The binder covers a mixed surface on its target, a cyclophilin TM1367-like domain-containing protein from Euryarchaeota. Strands present a hydrophobic patch built around two phenylalanines, and the surrounding loops add arginines, acidic side chains and another phenylalanine.

Target sequence: MRRRRRSPSGGGSRSGAARVATEAAENVVSITLDEAAAPRSVTIFREVTGLKHHAVGKMPLVFRFEDVSLFKPKIGKGVGIIPENTPTGEVPAFTLAMTNDSRRGAGMVGIRETPNAEFGPTAEPLTGTNVIGKVLDAGSLAKMREGTTVYVREVK

Starting design, a 68-residue minibinder: MPSLLAAILAAIKNGNLRRYTREEIEAAVGSPEEIRRLMRIKKKMPADSEDAKELWDIISFLIDKFSQ

Folding the sequences together gives this model.
């Protein structure tokens, strides 16, 4: 019981956290964040993923469409995501982006595995896209299923 | 007989998205796979068109709904 005290707070979803500690090295998406270009969006991203307080953050993979992965971290109510660092041309592959307040769905995080000149990685128009960073190592992201918690580490 | 969703998708492809309310479209979509059908249509539109913007508003709601 206590020795297999699976998680300190219990529940089947917490046993996933223990398994994640073993799998984190294989399934962590490594990113950089461009705080200078998108300071508010990066601050929000660190808060909602837990990177503000932990070496490894997390975000739920909520939808996949072709080479686009969308994540919806929980964002506190009343948090504004003003346009920041919106692209003016082709967005490179593996750009990390957040939908801004010019569109419904603000706070959606996206990664696309190919470049795109018309849509940001969040599948919004470029004007609705805040570029917040880059993916350096996507790990096993392409193999993960919707509903999976994806882990993220900022490389500084 | 085409389903309501099939009729909605055909209307969207023909430029008649406003034939249906947002709520009617949202109610006709029953699965993430059907959201992907909307995404396929949207990606062929000009990204900043009013139809693409409306479809994204619908799609983002549906993604939230089915990710519960």
């Amino acid at each position: 019981m206590r020795r297999r005290r699976r998680s300190p707070s219990g529940g089947g979803s917490r046993s996933g956290a223990a398994r994640v500690a073993t799998e984190a090295a294989e399934n962590v998406v490594s990113i950089t964040l461009d705080e200078a270009a998108a300071p508010r969006s990066v601050t929000i991203f660190r808060e909602v993923t837990g990177l503000k307080h932990h070496a490894v953050g997390k975000m739920p993979l909520v939808f996949r469409f072709e080479d686009v992965s969308l994540f919806k971290p929980k964002i506190g109510k009343g948090v504004g995501i003003i346009p920041e660092n919106t692209p003016t041309g082709e967005v490179p592959a593996f750009t990390l982006a957040m939908t801004n307040d010019s569109r419904r769905g603000a706070g959606m995080v996206g990664i696309r595995e190919t470049p795109n000149a018309e849509f940001g990685p969040t599948a919004e128009p470029l004007t609705g896209t805040n570029v917040i960073g880059k993916v350096l190592d996507a790990g096993s992201l392409a193999k993960m299923r919707e509903g999976t918690t994806v882990y993220v580490r900022e490389v500084k | 007989m085409p389903s309501l969703l099939a009729a909605i998708l055909a209307a969207i492809k023909n430029g008649n998205l406003r034939r249906y309310t947002r709520e009617e479209i949202e109610a006709a979509v029953g699965s993430p796979e059907e959201i992907r059908r909307l995404m396929r249509i949207k990606k062929k539109m000009p990204a900043d068109s009013e139809d693409a913007k409306e479809l994204w508003d619908i799609i983002s709601f549906l993604i939230d709904k089915f990710s519960q």

The binder's third helix lies across target F63 and F65, the following loop rests on target E118 and F119, and the fourth helix runs from target R103 and R104 to V62. Structures and outcomes here are computed, not measured, with each effect taken from a comparison of predicted interfaces. Every round mutates the baseline, meaning the best binder so far, and is judged against it.

## Round 1: R22W and W56E

R22W with W56E is predicted to destabilize the complex severely. In the baseline, binder W56 lies against target A123 and E124 and hydrogen bonds to E124 and the R104 backbone, while binder R22 sits near the like-charged target R104. The variant cannot be placed reliably. Trading a large ring for an acid beside target E124 is a plausible cause, though neither mutation is tested alone.

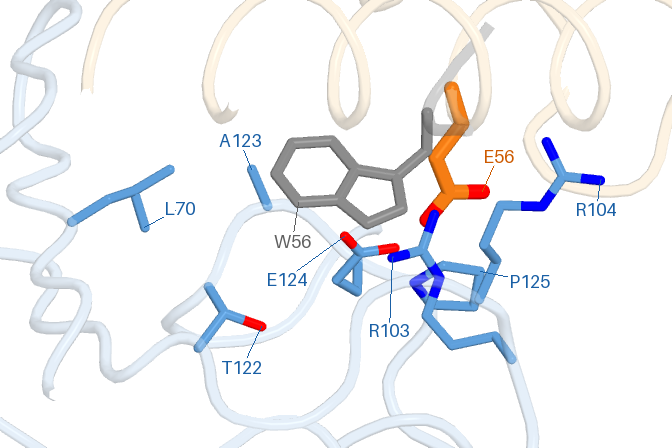
W56E among target R104, T122, A123 and E124, with the old side chain gray, the new one orange and target residues blue. In every panel, a dashed line is a polar contact in that particular model; the discussion ignores those that don't recur across predictions.

## Round 2: M39Y and K43S

With M39Y and K43S, predicted binding is improved, and both join the baseline. The tyrosine takes over methionine's contacts with target F63 and F65, where an aromatic partner may fit better. Binder S43 only grazes target F119, giving up lysine's contact with target F65 and its salt bridge to E66.

Binder R40 now pairs with that glutamate instead, which may offset the loss. Binder K42 also gains contact with target F119, and binder K53 with target P125.

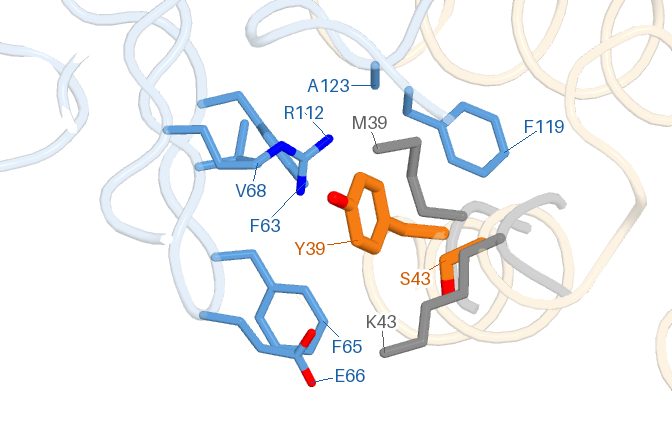
M39Y and K43S beside target F63, F65, E66 and F119.

## Round 3: Y39M and K53A

Y39M plus K53A comes out behind in the prediction. The restored methionine still meets target F63 and F65 and adds A123. Binder A53 keeps the backbone hydrogen bond to target R103, which needs no side chain, but loses lysine's packing against target R103 and P125. The salt bridge from binder R40 to target E66 also disappears, so the cost could lie on either helix.

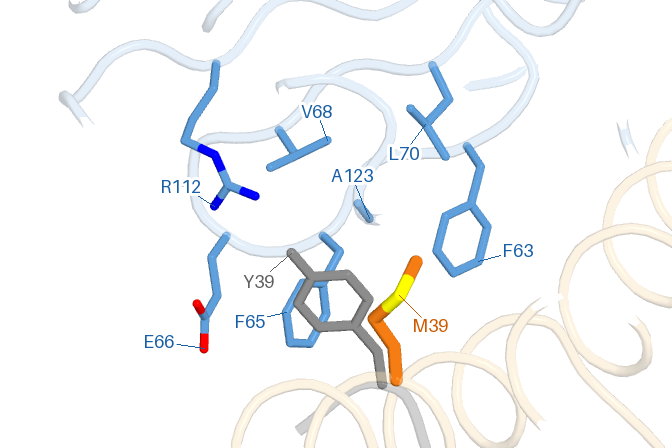
Y39M facing target F63, F65 and A123.

## Round 4: Y39F and A47Q

Y39F and A47Q together reduce predicted binding sharply. Without its hydroxyl, the binder's ring still contacts target F63 and F65 and also reaches V68 and A123. In the binder's loop, Q47 keeps alanine's contact with target E118 but loses F119, and binder W56 loses hydrogen bonds to target T122 and E124. Glutamine may be too long for this spot, although the missing hydroxyl could matter too.

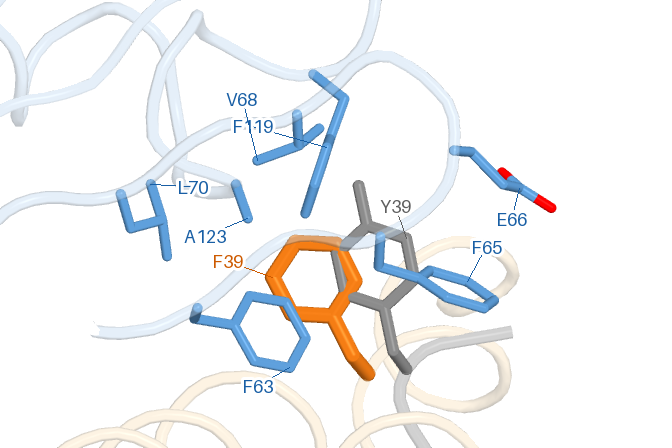
Y39F with target F63, F65, V68 and A123.

## Round 5: R40G and D64L

The prediction puts R40G with D64L far behind the baseline. Glycine removes the salt bridge from binder R40 to target E66 and most of its contact with target F65, and it generally makes helices less stable. Binder L64 still lies against target K72 but cannot pair with its charge as aspartate does. Lost charge pairing on both helices is a likely explanation, despite a new bridge from binder E26 to target R104.

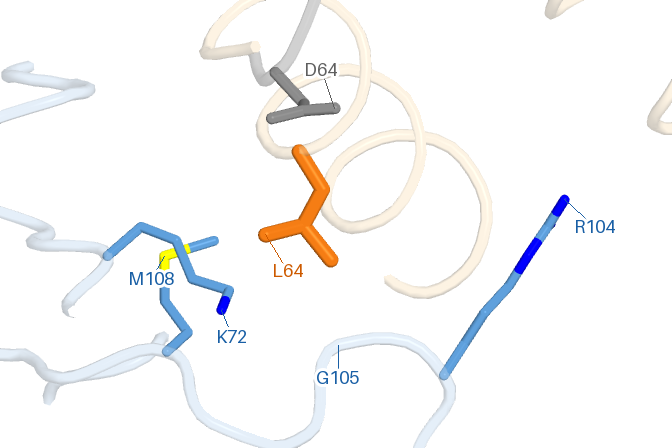
D64L near target K72, R104 and M108.

## Round 6: R36L and D57S

Combining R36L and D57S is predicted to destabilize the complex greatly, and no dependable binding mode emerges. In the baseline, binder R36 covers target F63 and F65, hydrogen bonds to the target R64 backbone and pairs with target E146. Binder D57 pairs with target R103 and R104. Neither replacement carries a charge, and a short, neutral serine seems a poor match for two arginines.

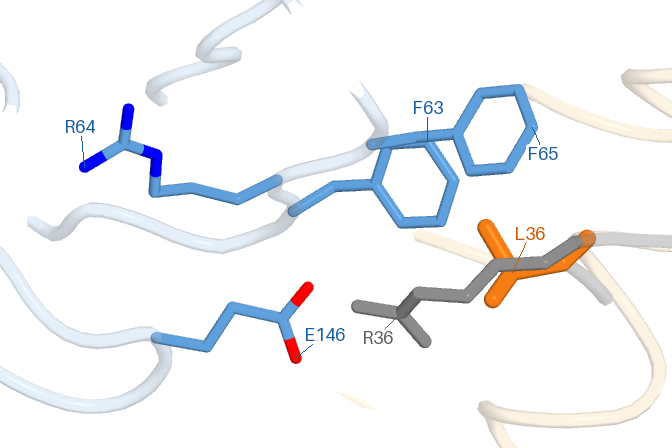
R36L alongside target F63, R64, F65 and E146.

## Round 7: R40Q and K53F

After R40Q and K53F, predicted binding is much reduced. Binder F53 reproduces lysine's contacts with target R103 and P125. Binder Q40 stays against target F65 but has no charge to offer target E66, and binder R36 loses its hydrogen bond to the target R64 backbone. The contacts point toward the missing salt bridge, without clearing the phenylalanine.

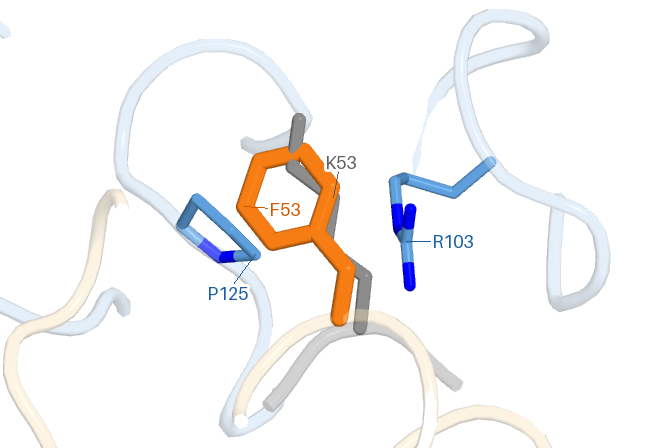
K53F next to target R103 and P125.

## Round 8: R36H and F61D

R36H and F61D are predicted to stabilize the complex, and both are carried forward with Y39 and S43. Histidine keeps a flat side chain on target F63 and F65, while giving up arginine's bonds to the target R64 backbone and E146.

Binder F61 has no consistent target contact, whereas the aspartate replacing it forms a salt bridge with target R104. Supplying another acid to this basic loop is an appealing explanation, but the pair shares the credit.

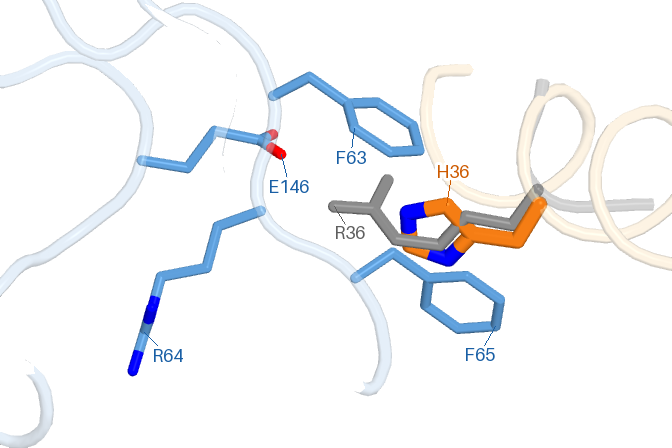
R36H with target F63, R64, F65 and E146.

## Round 9: R40K and D48F

R40K with D48F falls far behind in the prediction. Binder K40 preserves the salt bridge to target E66 but loses contact with target F65, suggesting that arginine offers more than charge. Binder position 48 makes no lasting target contact with either side chain. Its effect could be indirect, through the loop's shape, since nearby binder K53 lets go of target R103 and P125.

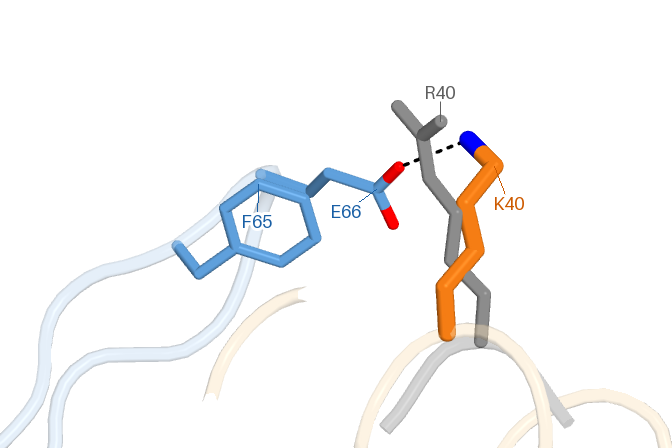
R40K beside target F65 and E66.

## Round 10: K42Y and K53I

K42Y and K53I leave predicted binding essentially unchanged, so the baseline stays. Binder Y42 retains lysine's contact with target F119 and its hydrogen bond to the target A123 backbone, and adds packing against that alanine. Binder I53 only brushes target R103, and binder W56 loses its hydrogen bond to target T122. Either these lost contacts matter little, or gains elsewhere compensate.

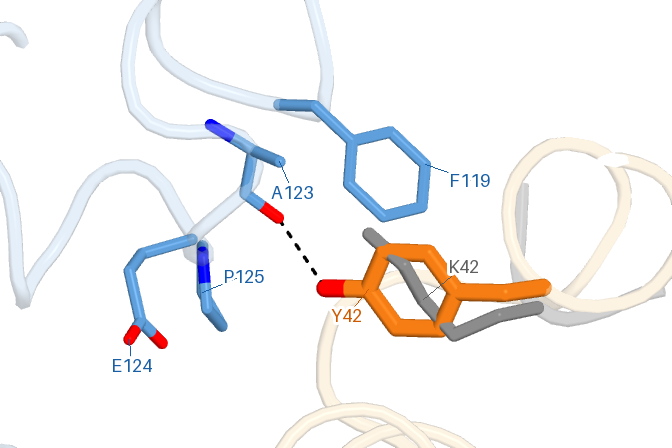
K42Y among target F119, A123, E124 and P125.

## Round 11: R22W and A47R

Pairing R22W with A47R brings a large drop in predicted binding. Binder W22 replaces a like-charge approach to target R104 with direct packing, which looks favorable. Binder R47 contacts target E118 and hydrogen bonds to the target A117 backbone, but loses target F119. The contacts alone do not explain so large a drop, though arginine may be too bulky where the loop meets the target.

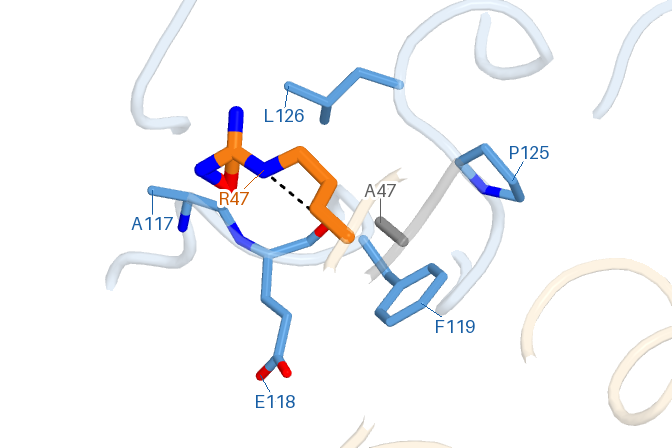
A47R near target A117, E118 and F119.

## Round 12: H36I and A47I

H36I and A47I are predicted to destabilize the complex heavily, leaving the binder's position uncertain. In the baseline, binder H36 rests on target F63 and F65, and binder A47 on target E118 and F119. Isoleucine branches close to the backbone and might fit badly at either site, but there are no trustworthy new contacts to check.

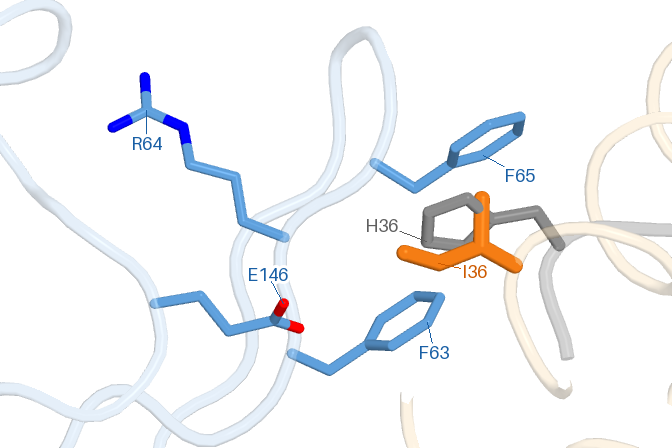
H36I by target F63, R64, F65 and E146.

## Round 13: M45Q and A47E

With M45Q and A47E, the design comes out well behind in the prediction. Binder Q45 loses methionine's faint contact with target E118 and F119. Binder E47 still touches both, but puts a larger, negative side chain next to a target glutamate. The bridge from binder R40 to target E66 also goes, suggesting a disturbance beyond the loop.

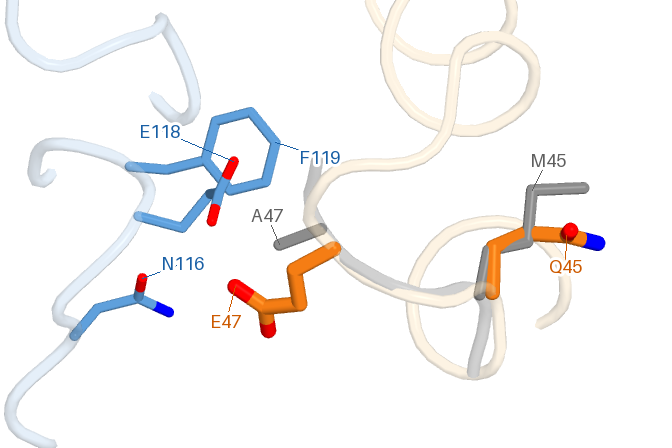
A47E and M45Q near target N116, E118 and F119, with the old binder laid onto the new pose.

## Round 14: R40Y and D48L

R40Y plus D48L greatly reduces predicted binding, and the variant has no reliable placement. Tyrosine could in principle cover target F65 as binder R40 does, but it cannot form the salt bridge to target E66. Binder D48 has no steady target partner, so any cost of leucine there would probably come through the loop itself.

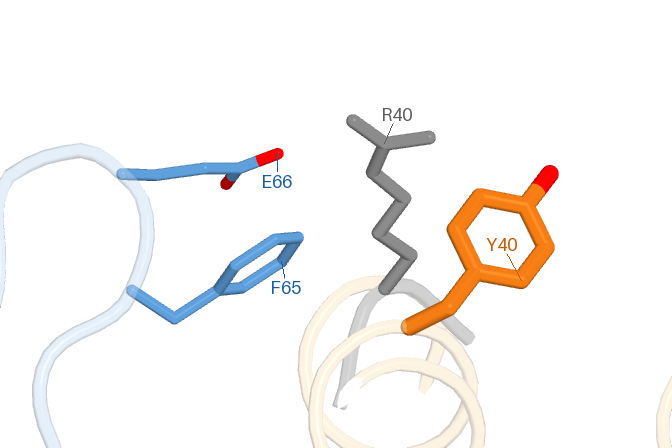
R40Y beside target F65 and E66, with the variant laid onto the earlier design's pose.

## Round 15: H36Q and K53E

The variant carrying H36Q and K53E trails far behind in the prediction. Binder Q36 stays on target F63 and F65 and adds a hydrogen bond to the target R64 backbone. Binder E53 scarcely reaches target R103 despite their opposite charges. Binder K42 also loses target F119, and binder A47 loses target E118. One possibility is that the new acid is unwelcome near the target's acidic loop.

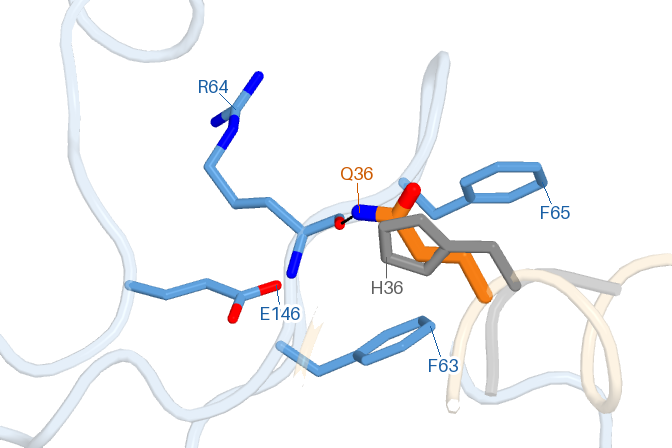
H36Q facing target F63, R64 and F65.

## Round 16: S43N and S67L

S43N with S67L comes out about level in the prediction, and neither is kept. Binder N43 skims target F119 just as serine does, and binder L67 maintains the contact with target V62. Both positions seem peripheral enough to accept a somewhat larger side chain without gaining from it.

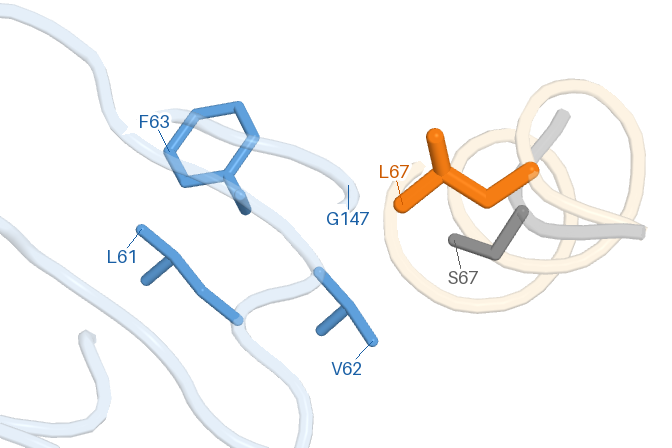
S67L next to target L61, V62 and F63.

## Round 17: A47V and D57Q

For A47V with D57Q, predicted binding is strongly reduced. Binder V47 keeps alanine's contacts with target E118 and F119. Binder Q57 loses the salt bridge to target R103 and makes only glancing contact with it and target R104, while binder K53 detaches from target R103 and P125. Neutralizing the aspartate probably loosens this region, although valine's extra bulk may contribute.

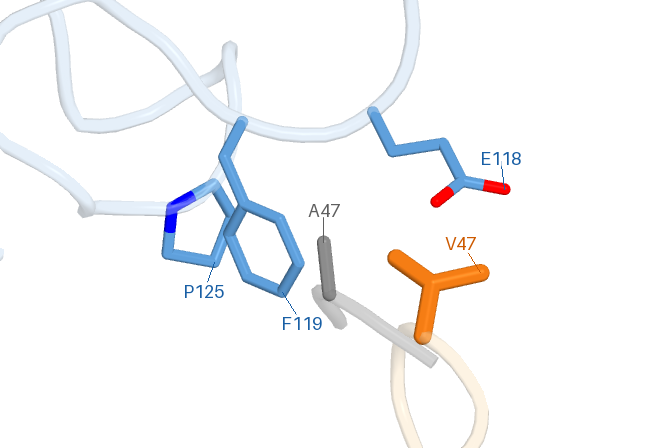
A47V with target E118, F119 and P125.

## Round 18: H36M and D57I

Together, H36M and D57I are predicted to destabilize the complex severely, with no convincing bound arrangement. Methionine could plausibly cover target F63 and F65 in place of binder H36. Isoleucine, however, cannot replace the salt bridge from binder D57 to target R103, making it the likelier culprit on chemical grounds.

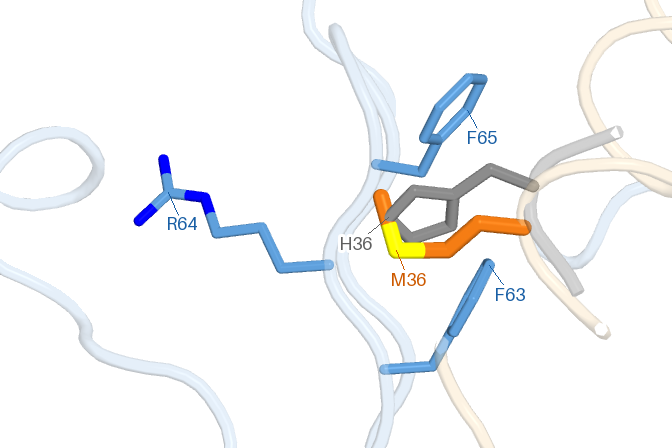
H36M alongside target F63, R64 and F65.

## The resulting design and what the target favors

The best design is the baseline from round 8, carrying R36H, M39Y, K43S and F61D. It comes out far ahead of the start in the prediction, with a confidently modelled interface.

Final sequence: MPSLLAAILAAIKNGNLRRYTREEIEAAVGSPEEIHRLYRIKSKMPADSEDAKELWDIISDLIDKFSQ

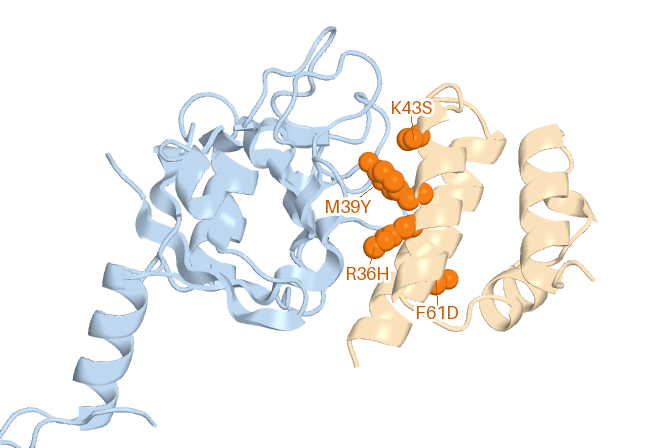
The whole final complex, with the target pale blue, the binder pale orange and side chains that differ from the start shown as orange spheres.

Because the mutations come in pairs, preferences at single positions are inferences. Over target F63 and F65, the predictions favor rings at binder H36 and Y39, alongside binder R40, which both contacts target F65 and pairs with target E66. Against target E118 and F119 they favor the small binder A47, since every variant with something larger there falls far behind.

Along the fourth helix, the predictions favor the large aromatic W56 against target L70, A123 and E124, and acids facing the target's basic residues: binder D57 with target R103, binder D61 with target R104, and binder D64 with target K72. Binder positions 42, 43 and 67 appear more tolerant, while position 53 gives mixed results. The changes to avoid, on these predictions, are enlarging binder A47, replacing binder R40 even with lysine, putting an acid in place of binder W56, and removing the charge from binder D57 or, less certainly, D64.